The target is the iron donor protein CyaY from Alphaproteobacteria, a bacterial relative of frataxin; the sequence used may be just one domain. The binding site spans helical surface, a short stretch of strand and nearby loops. The binder is a 126-residue nanobody with three binding loops, CDR1, CDR2 and CDR3.

Target sequence: MKDNLKNIAQKTLDDFFSLIEENYEEFDVDFEEEVLKFEKDDQIYILSFHEPTSQIWLSSPISGAHHFELKDKNNSKSWFSTRDLKLNLYDLILNEINK

Starting nanobody: QVQLQESGGGLVQAGGSLRLSCAASGSRRVILGVGWYRQAPGKEREFVAGISYSGNAEYADSVKGRFTISRDNAKNTVYLQMNSLKPEDTAVYYCAVLRLGFGFYGFGNPSNAGYWGQGTQVTVSS

Predicted complex (target, then binder):
């Protein structure tokens, strides 16, 4: 089955919405118009899909702005930072909010 | 750390069904991607099915339409319903939890797994 990048990005945002809402009760979570926002105290995370670049964009209150591309390597796909190819989207968000 | 325990394997006749379970426990706050893999004697371990935290599933072509993966996040348990079993489905079945960074699209490469179960034998007789 072939998924387009927008569909894959939407599933990724759905995954974050569900896991944060269910397991990180300290965050207020809002997911409207394909923009995921989750907030604790004065710290606001915003995660969205930017169609013109086919990237997931993250605004982190801790580490700043990040752009992620879907990389297809060795029968696996994952979202990696355009500026640091070792930096994975799930790693970045979960390591920050688990602190 | 995550500990994985498979169950539900056994001997079944061709055309029959089995349901495998993979129960996860340990110190990790969230269990993300979980996959089922299988290894027949003399062959490499191959991907069977995987499921994301929110329930998005992926299947190997050889099992599509026959196997269904699902999960119960409250119990940290993932299930593989195997219907219309064939002798070529005979293998040891392993569940694996992907490393944190591979929550949705990392199932096809077993090296993305951070933790493995010990396996459960499925034998399909003709």
């Amino acid at each position: 089955m072939k998924d387009n990048l927008k569909n894959i990005a939407q599933k990724t945002l759905d995954d974050f919405f569900s896991l944060i809402e269910e397991n990180y009760e300290e965050f207020d979570v809002d997911f409207e118009e394909e923009v995921l926002k989750f907030e604790k105290d004065d710290q606001i995370y915003i995660l969205s899909f930017h169609e013109p670049t086919s990237q997931i964009w993250l605004s982190s209150p801790i580490s700043g702005a990040h752009h992620f591309e879907l990389k297809d390597k060795n029968n696996s796909k994952s979202w990696f930072s355009t500026r640091d190819l070792k930096l994975n989207l799930y790693d970045l968000i979960l390591n920050e909010i688990n602190k | 750390q995550v500990q994985l325990q498979e169950s539900g394997g056994g001997l079944v006749q061709a055309g029959g069904s089995l349901r495998l379970s993979c129960a996860a426990s340990g110190s990790r706050r969230v269990i993300l991607g979980v996959g089922w893999y299988r290894q027949a004697p003399g062959k490499e371990r191959e991907f069977v099915a995987g499921i994301s935290y929110s329930g998005n599933a992926e299947y190997a072509d050889s099992v599509k339409g026959r196997f269904t993966i699902s999960r119960d996040n409250a119990k940290n348990t993932v299930y593989l319903q195997m219907n219309s079993l064939k002798p070529e489905d005979t293998a040891v079945y392993y569940c694996a939890v992907l490393r944190l960074g591979f929550g949705f699209y990392g199932f096809g490469n077993p090296s993305n797994a951070g933790y493995w179960g010990q396996g459960t034998q499925v034998t399909v007789s003709s």

Residues are numbered sequentially along each chain, not by an antibody scheme, and every replacement is in the nanobody. All structures here are computed, and every statement about binding comes from a prediction of the interface rather than a measurement.

## Design 1: N56Y

N56 in CDR2 rests against the target's K11. What happens with a larger, aromatic side chain here?

Result: N56Y is predicted to boost binding and becomes the best design so far. Y56 still packs on K11 and also reaches the target's D14, touching it and forming a hydrogen bond. That added reach probably outweighs a loss in CDR1, where R29 lets go of the target's N23, Y24 and E26.

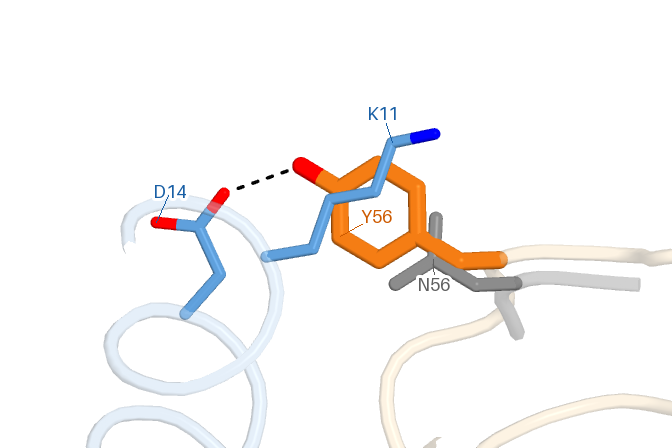
N56Y beside the target's K11 and D14, with the old side chain gray, the new one orange and target residues blue. Throughout, dashed lines are the polar contacts of just the one model drawn; the text counts only contacts that most of the models share.

## Design 2: G106R

G106 in CDR3 only grazes the target's N75, S76 and K77. How does a long, positive arginine fare in its place?

Result: Predicted binding diminishes sharply, and G106 stays. No reliable pose emerges, so there are no new contacts to read. The loop may need glycine's small size or flexibility, and the target's K77 could repel another positive charge.

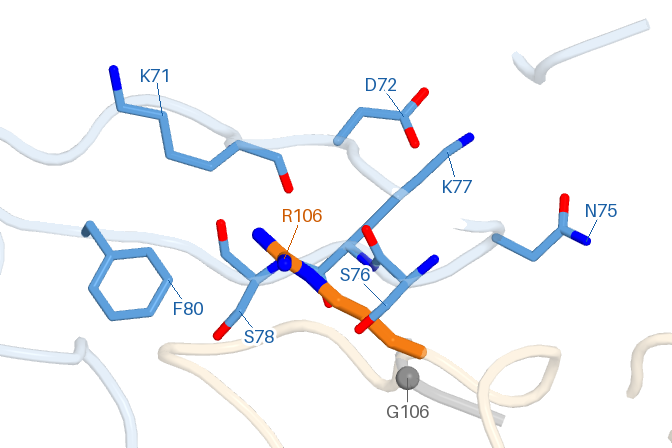
G106R laid onto the earlier design's pose, near the target's N75, S76, K77 and S78.

## Design 3: G101A

The backbone of G101 in CDR3 hydrogen-bonds to the target's S78 and N88. What does adding a methyl group do?

Result: Binding is predicted to stay about the same, so the replacement is not kept. A101 preserves the backbone bonds and packs on N88. A methyl group seems to fit without adding much.

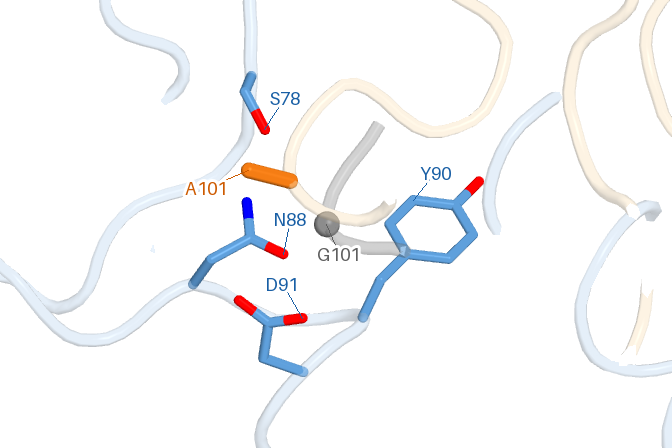
G101A with the target's S78, N88, Y90 and D91.

## Design 4: F104N

F104 in CDR3 lies against the target's K11. What if its ring gives way to a small polar amide?

Result: F104N is predicted to diminish binding greatly and is dropped. The nanobody has no dependable pose. Lysine has a long hydrocarbon stem beneath its charge, which asparagine is probably ill suited to cover.

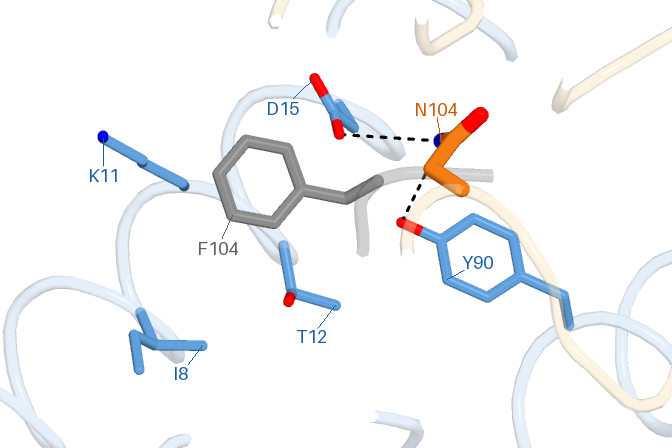
F104N among the target's I8, K11, T12, D15 and Y90.

## Design 5: F107Q

F107, further along CDR3, makes no lasting contact with the target. How does polar glutamine compare?

Result: The prediction shows little change in binding, and F107 stays. Q107 has no stable partner either, which suggests this side chain matters little to the interface. Elsewhere, L100 and Y105 lose their packing on the target's L94 and K77, respectively, at no evident cost.

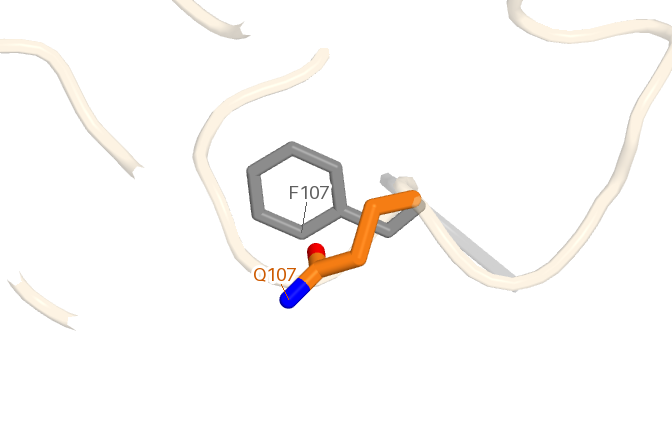
F107Q, with no target residue close enough to be drawn.

## Design 6: Y53H

Y53 in CDR2 packs on the target's S18, L19 and E22, hydrogen-bonds to E22 and N23, and bonds to D15 through its backbone. What comes of histidine's smaller ring?

Result: Y53H is predicted to diminish binding and is set aside. H53 keeps the links to D15, L19 and N23 and adds a hydrogen bond to S18, but no longer reaches E22. The nanobody's N73 bonds to E22 instead, apparently without making up for tyrosine's longer reach.

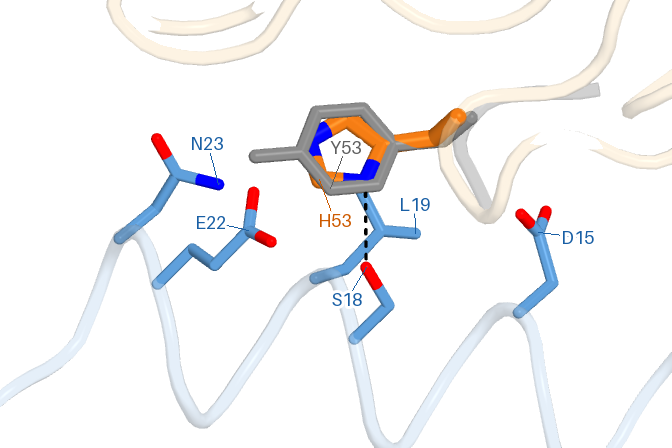
Y53H with the target's D15, S18, L19, E22 and N23.

## Design 7: G103H

G103 in CDR3 brushes the target's D15 and Y90. What happens when it gains a ring?

Result: Predicted binding holds roughly level, and G103 remains. H103 packs on Y90, and neighbouring F102 settles against the target's S76. There seems to be room here, but extra contacts need not bring a gain.

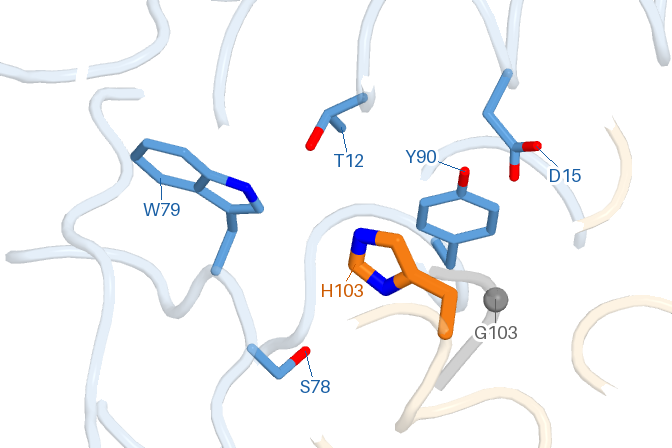
G103H near the target's T12, D15, S78, W79 and Y90.

## Design 8: S54A

S54 in CDR2 hydrogen-bonds to the target's D15 through both backbone and side chain. What is the effect of removing its hydroxyl?

Result: This replacement is predicted to boost binding, so the best design so far now carries S54A + N56Y. A54 keeps the backbone bond and packs on D15. Burying a hydroxyl means stripping away its water, and serine's bond may not have repaid that cost.

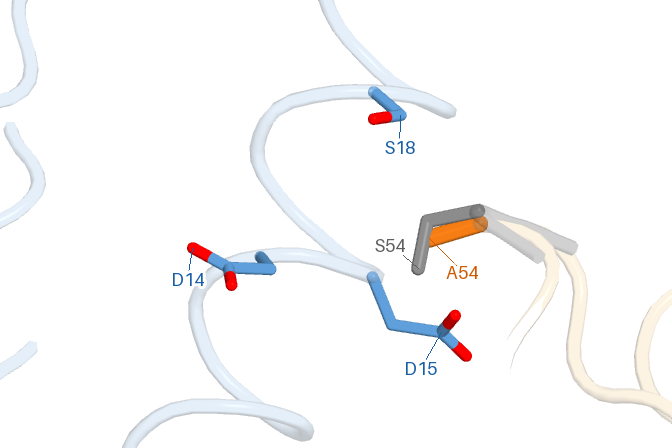
S54A beside the target's D14, D15 and S18.

## Design 9: G108I

G108 in CDR3 sits at the edge of contact with the target's N75. What does a branched, hydrophobic side chain do here?

Result: No real shift in binding is predicted, and G108I is left behind. I108 forms no persistent contact, so it probably has no target surface to cover.

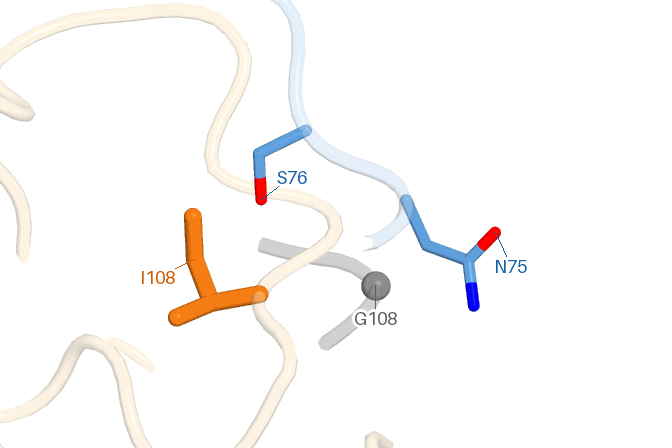
G108I near the target's N75 and S76.

## Design 10: F102G + N109D

In CDR3, F102 skims the target's S76, K77 and S78, while N109 hydrogen-bonds to the backbone of the target's N74. What follows from removing the ring and turning the amide into an acid?

Result: Together they are predicted to diminish binding, and neither is kept. G102 only grazes the target's D15 and Y90, and D109 loses the bond to N74, perhaps because aspartate cannot donate a hydrogen bond. Y53 also stops packing on the target's E22, and G101 loses its bond to the target's S78. Either replacement could be responsible.

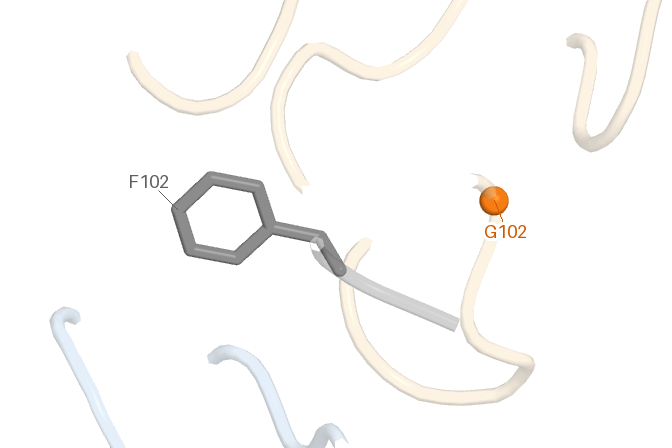
F102G, with the old binder laid onto the new pose and no target residue close enough to be drawn.

## Design 11: G103N + N112R

G103 lightly touches the target's Y90, and N112, also in CDR3, hydrogen-bonds to the target's S76. How do asparagine and arginine fare at these positions?

Result: Binding is predicted to diminish, so the pair is discarded. The nanobody adopts a different pose, with N103 bonding to the target's N95 and R112 lacking a steady partner. Losing the bond to S76 may contribute, but the two effects cannot be separated.

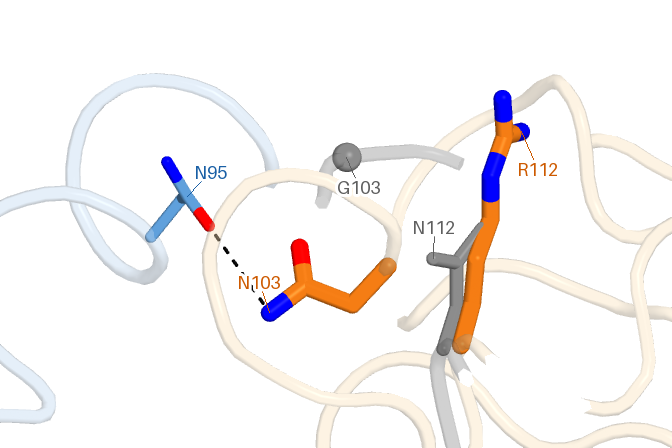
G103N + N112R, with the old binder laid onto the new pose and the target's N95 drawn.

## Design 12: G101N + Y105E

G101's backbone now bonds to the target's S78, N88 and D91. Y105 in CDR3 packs on the target's I8 and K77, hydrogen-bonds to D3, and pairs backbone to backbone with K77. What do an amide and an acid make of these contacts?

Result: The combination is predicted to diminish binding and goes no further. N101 packs on N88 and keeps the bonds to S78 and N88, but not D91. E105 still packs but loses tyrosine's hydrogen bonds, possibly repelled by D3. V30 and Y53 also lose links to the target's Y24 and D15, respectively. Neither replacement can be singled out.

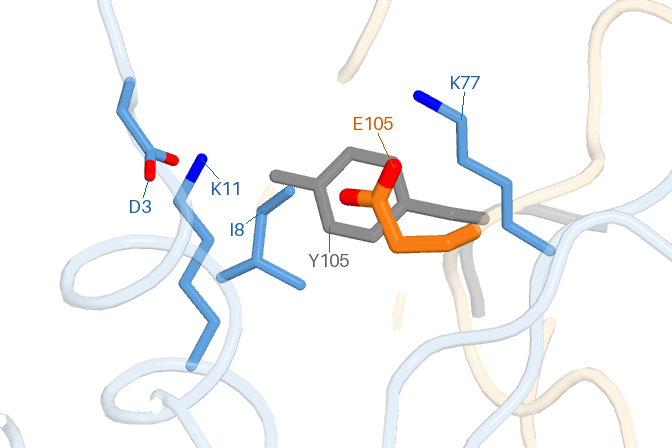
Y105E with the target's D3, I8, K11 and K77.

## Design 13: S52A + L100N

S52 in CDR2 hydrogen-bonds to the target's D15, and L100 in CDR3 packs on the target's L94. What happens when the first turns nonpolar and the second polar?

Result: The pair is predicted to boost binding, and both join S54A + N56Y in the best design so far. A52 only grazes D15, and N100 sits loosely by the target's N88, Y90, D91 and L94. R29 gains a hydrogen bond to the target's N95. These contacts do not clearly explain the gain, and neither replacement can take the credit alone.

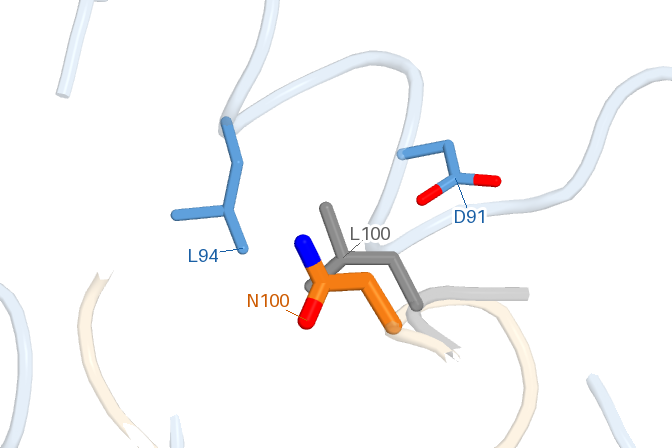
L100N beside the target's D91 and L94.

## Design 14: F104V

F104 now packs on the target's K11 and T12. How does smaller, still hydrophobic valine compare?

Result: Predicted binding is essentially unchanged, so F104 stays. V104 packs on the target's K11 and Y90, and A54 picks up the target's D14, while R29, V30 and Y105 each lose some contact. Read alongside F104N, this suggests that nonpolar character matters more here than a ring.

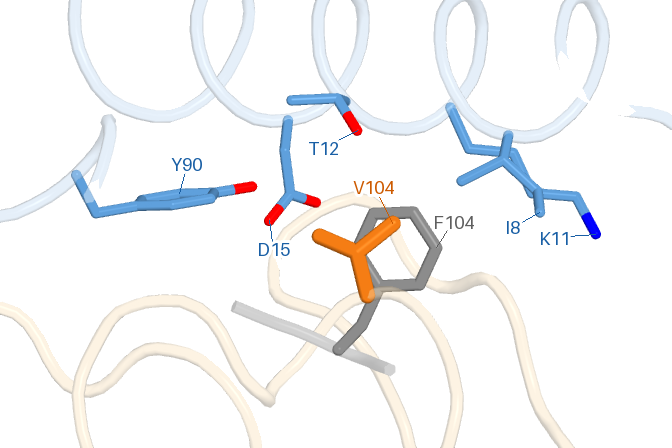
F104V among the target's I8, K11, T12, D15 and Y90.

## Design 15: L32F

L32 in CDR1 leans on the target's Y90. What does a bulkier hydrophobic side chain do?

Result: L32F is predicted to diminish binding and is not adopted. F32 packs more widely, on the target's F16, L19, Y90 and L94, but R29 loses its bond to the target's N95. The ring may nudge CDR1 out of position, though the contacts alone do not settle this.

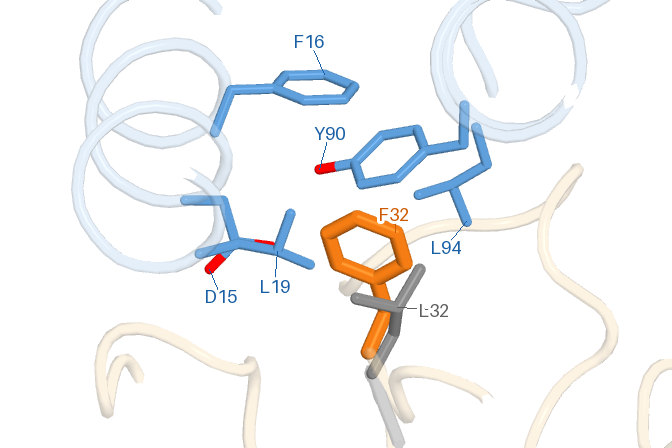
L32F with the target's D15, F16, L19, Y90 and L94.

## Design 16: Y105G

Y105 still bonds to the target's D3 and the backbone of K77, and packs on I8 and K77. What happens with no side chain at all?

Result: Binding diminishes in the prediction, and the tyrosine is retained. G105 merely brushes the target's N75 and K77, and Y53 loses its backbone bond to the target's D15. The tyrosine probably helps seat CDR3, which also fits the decline seen with G101N + Y105E.

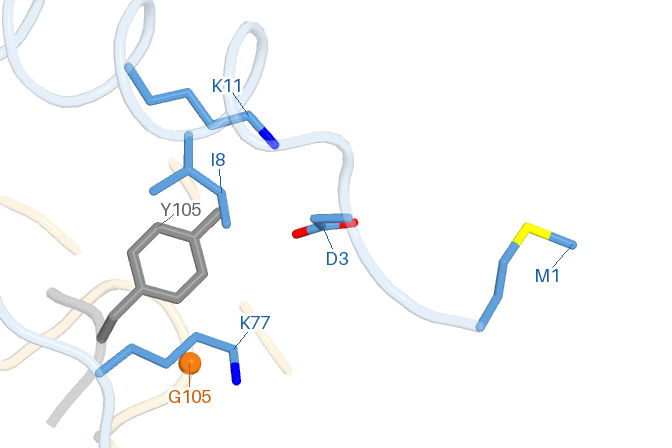
Y105G near the target's M1, D3, I8, K11 and K77.

## Design 17: Y53N

Y53 continues to span the target's D15, S18, L19, E22 and N23. How does asparagine, which can hydrogen-bond but has no ring, fare here?

Result: Y53N is predicted to diminish binding severely and is rejected. No trustworthy pose is found. Since histidine cost less, this position seems to need a ring, ideally with tyrosine's reach.

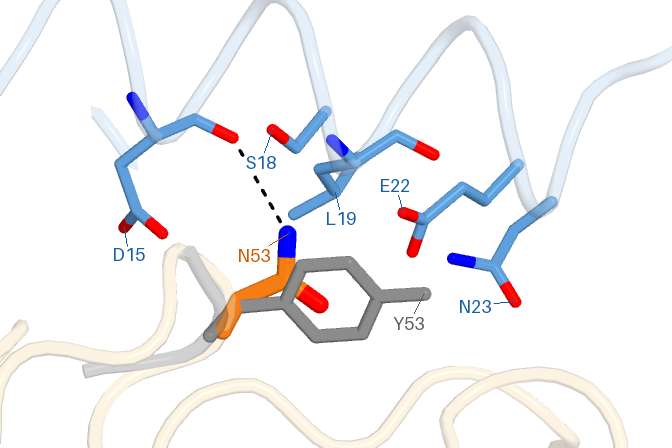
Y53N with the target's D15, S18, L19, E22 and N23.

## Design 18: G108R

G108 still makes only glancing contact with the target's N75. What does a positive charge bring?

Result: Binding is predicted to remain much as it was, and G108 stays. Like isoleucine, arginine finds no lasting partner, so this position probably faces solvent. Meanwhile R29 trades the target's N95 for N23, Y24 and a salt bridge with E26.

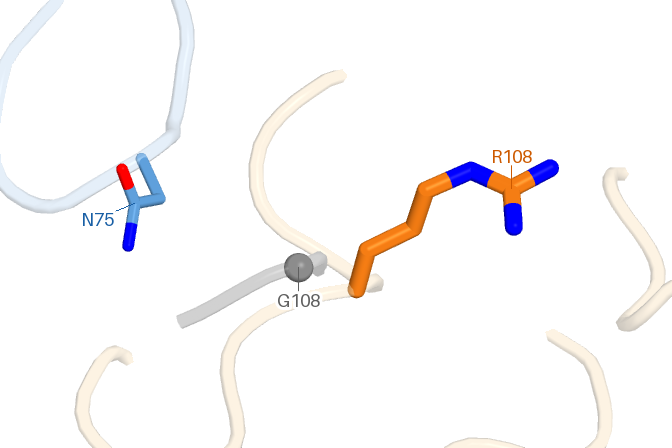
G108R beside the target's N75.

## What the predictions favor

The best design overall carries S52A + S54A + N56Y + L100N. It is predicted to bind far better than the starting nanobody, with moderate confidence in the modelled interface.

Final nanobody: QVQLQESGGGLVQAGGSLRLSCAASGSRRVILGVGWYRQAPGKEREFVAGIAYAGYAEYADSVKGRFTISRDNAKNTVYLQMNSLKPEDTAVYYCAVLRNGFGFYGFGNPSNAGYWGQGTQVTVSS

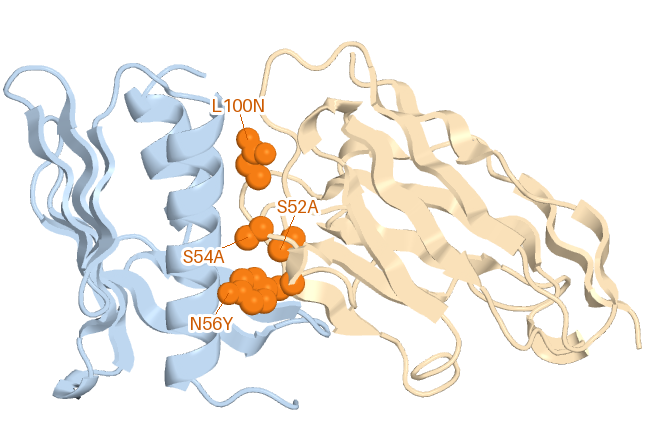
The whole final complex, with the target pale blue, the binder pale orange and side chains that differ from the start as orange spheres.

In CDR2, the predictions favor tyrosine at 53, lying along the target's helix from D15 to N23, and tyrosine at 56, reaching K11 and D14. Alanine at 54 suits D15 better than serine and preserves the backbone bond. A52 and N100 are supported only as a pair.

In CDR3, they favor a hydrophobic side chain at 104 against the target's K11, and tyrosine at 105 across its D3, I8 and K77. Glycine or alanine at 101 keeps the backbone bonded to the target's S78. F102, N109 and N112 are prudent to keep, although they were changed only in pairs. Positions 107 and 108 appear tolerant but offer no predicted gain.

The predictions argue against shrinking Y53, placing a small polar residue at 104, stripping the side chain from 105, putting arginine at 106, or enlarging L32 in CDR1 to phenylalanine.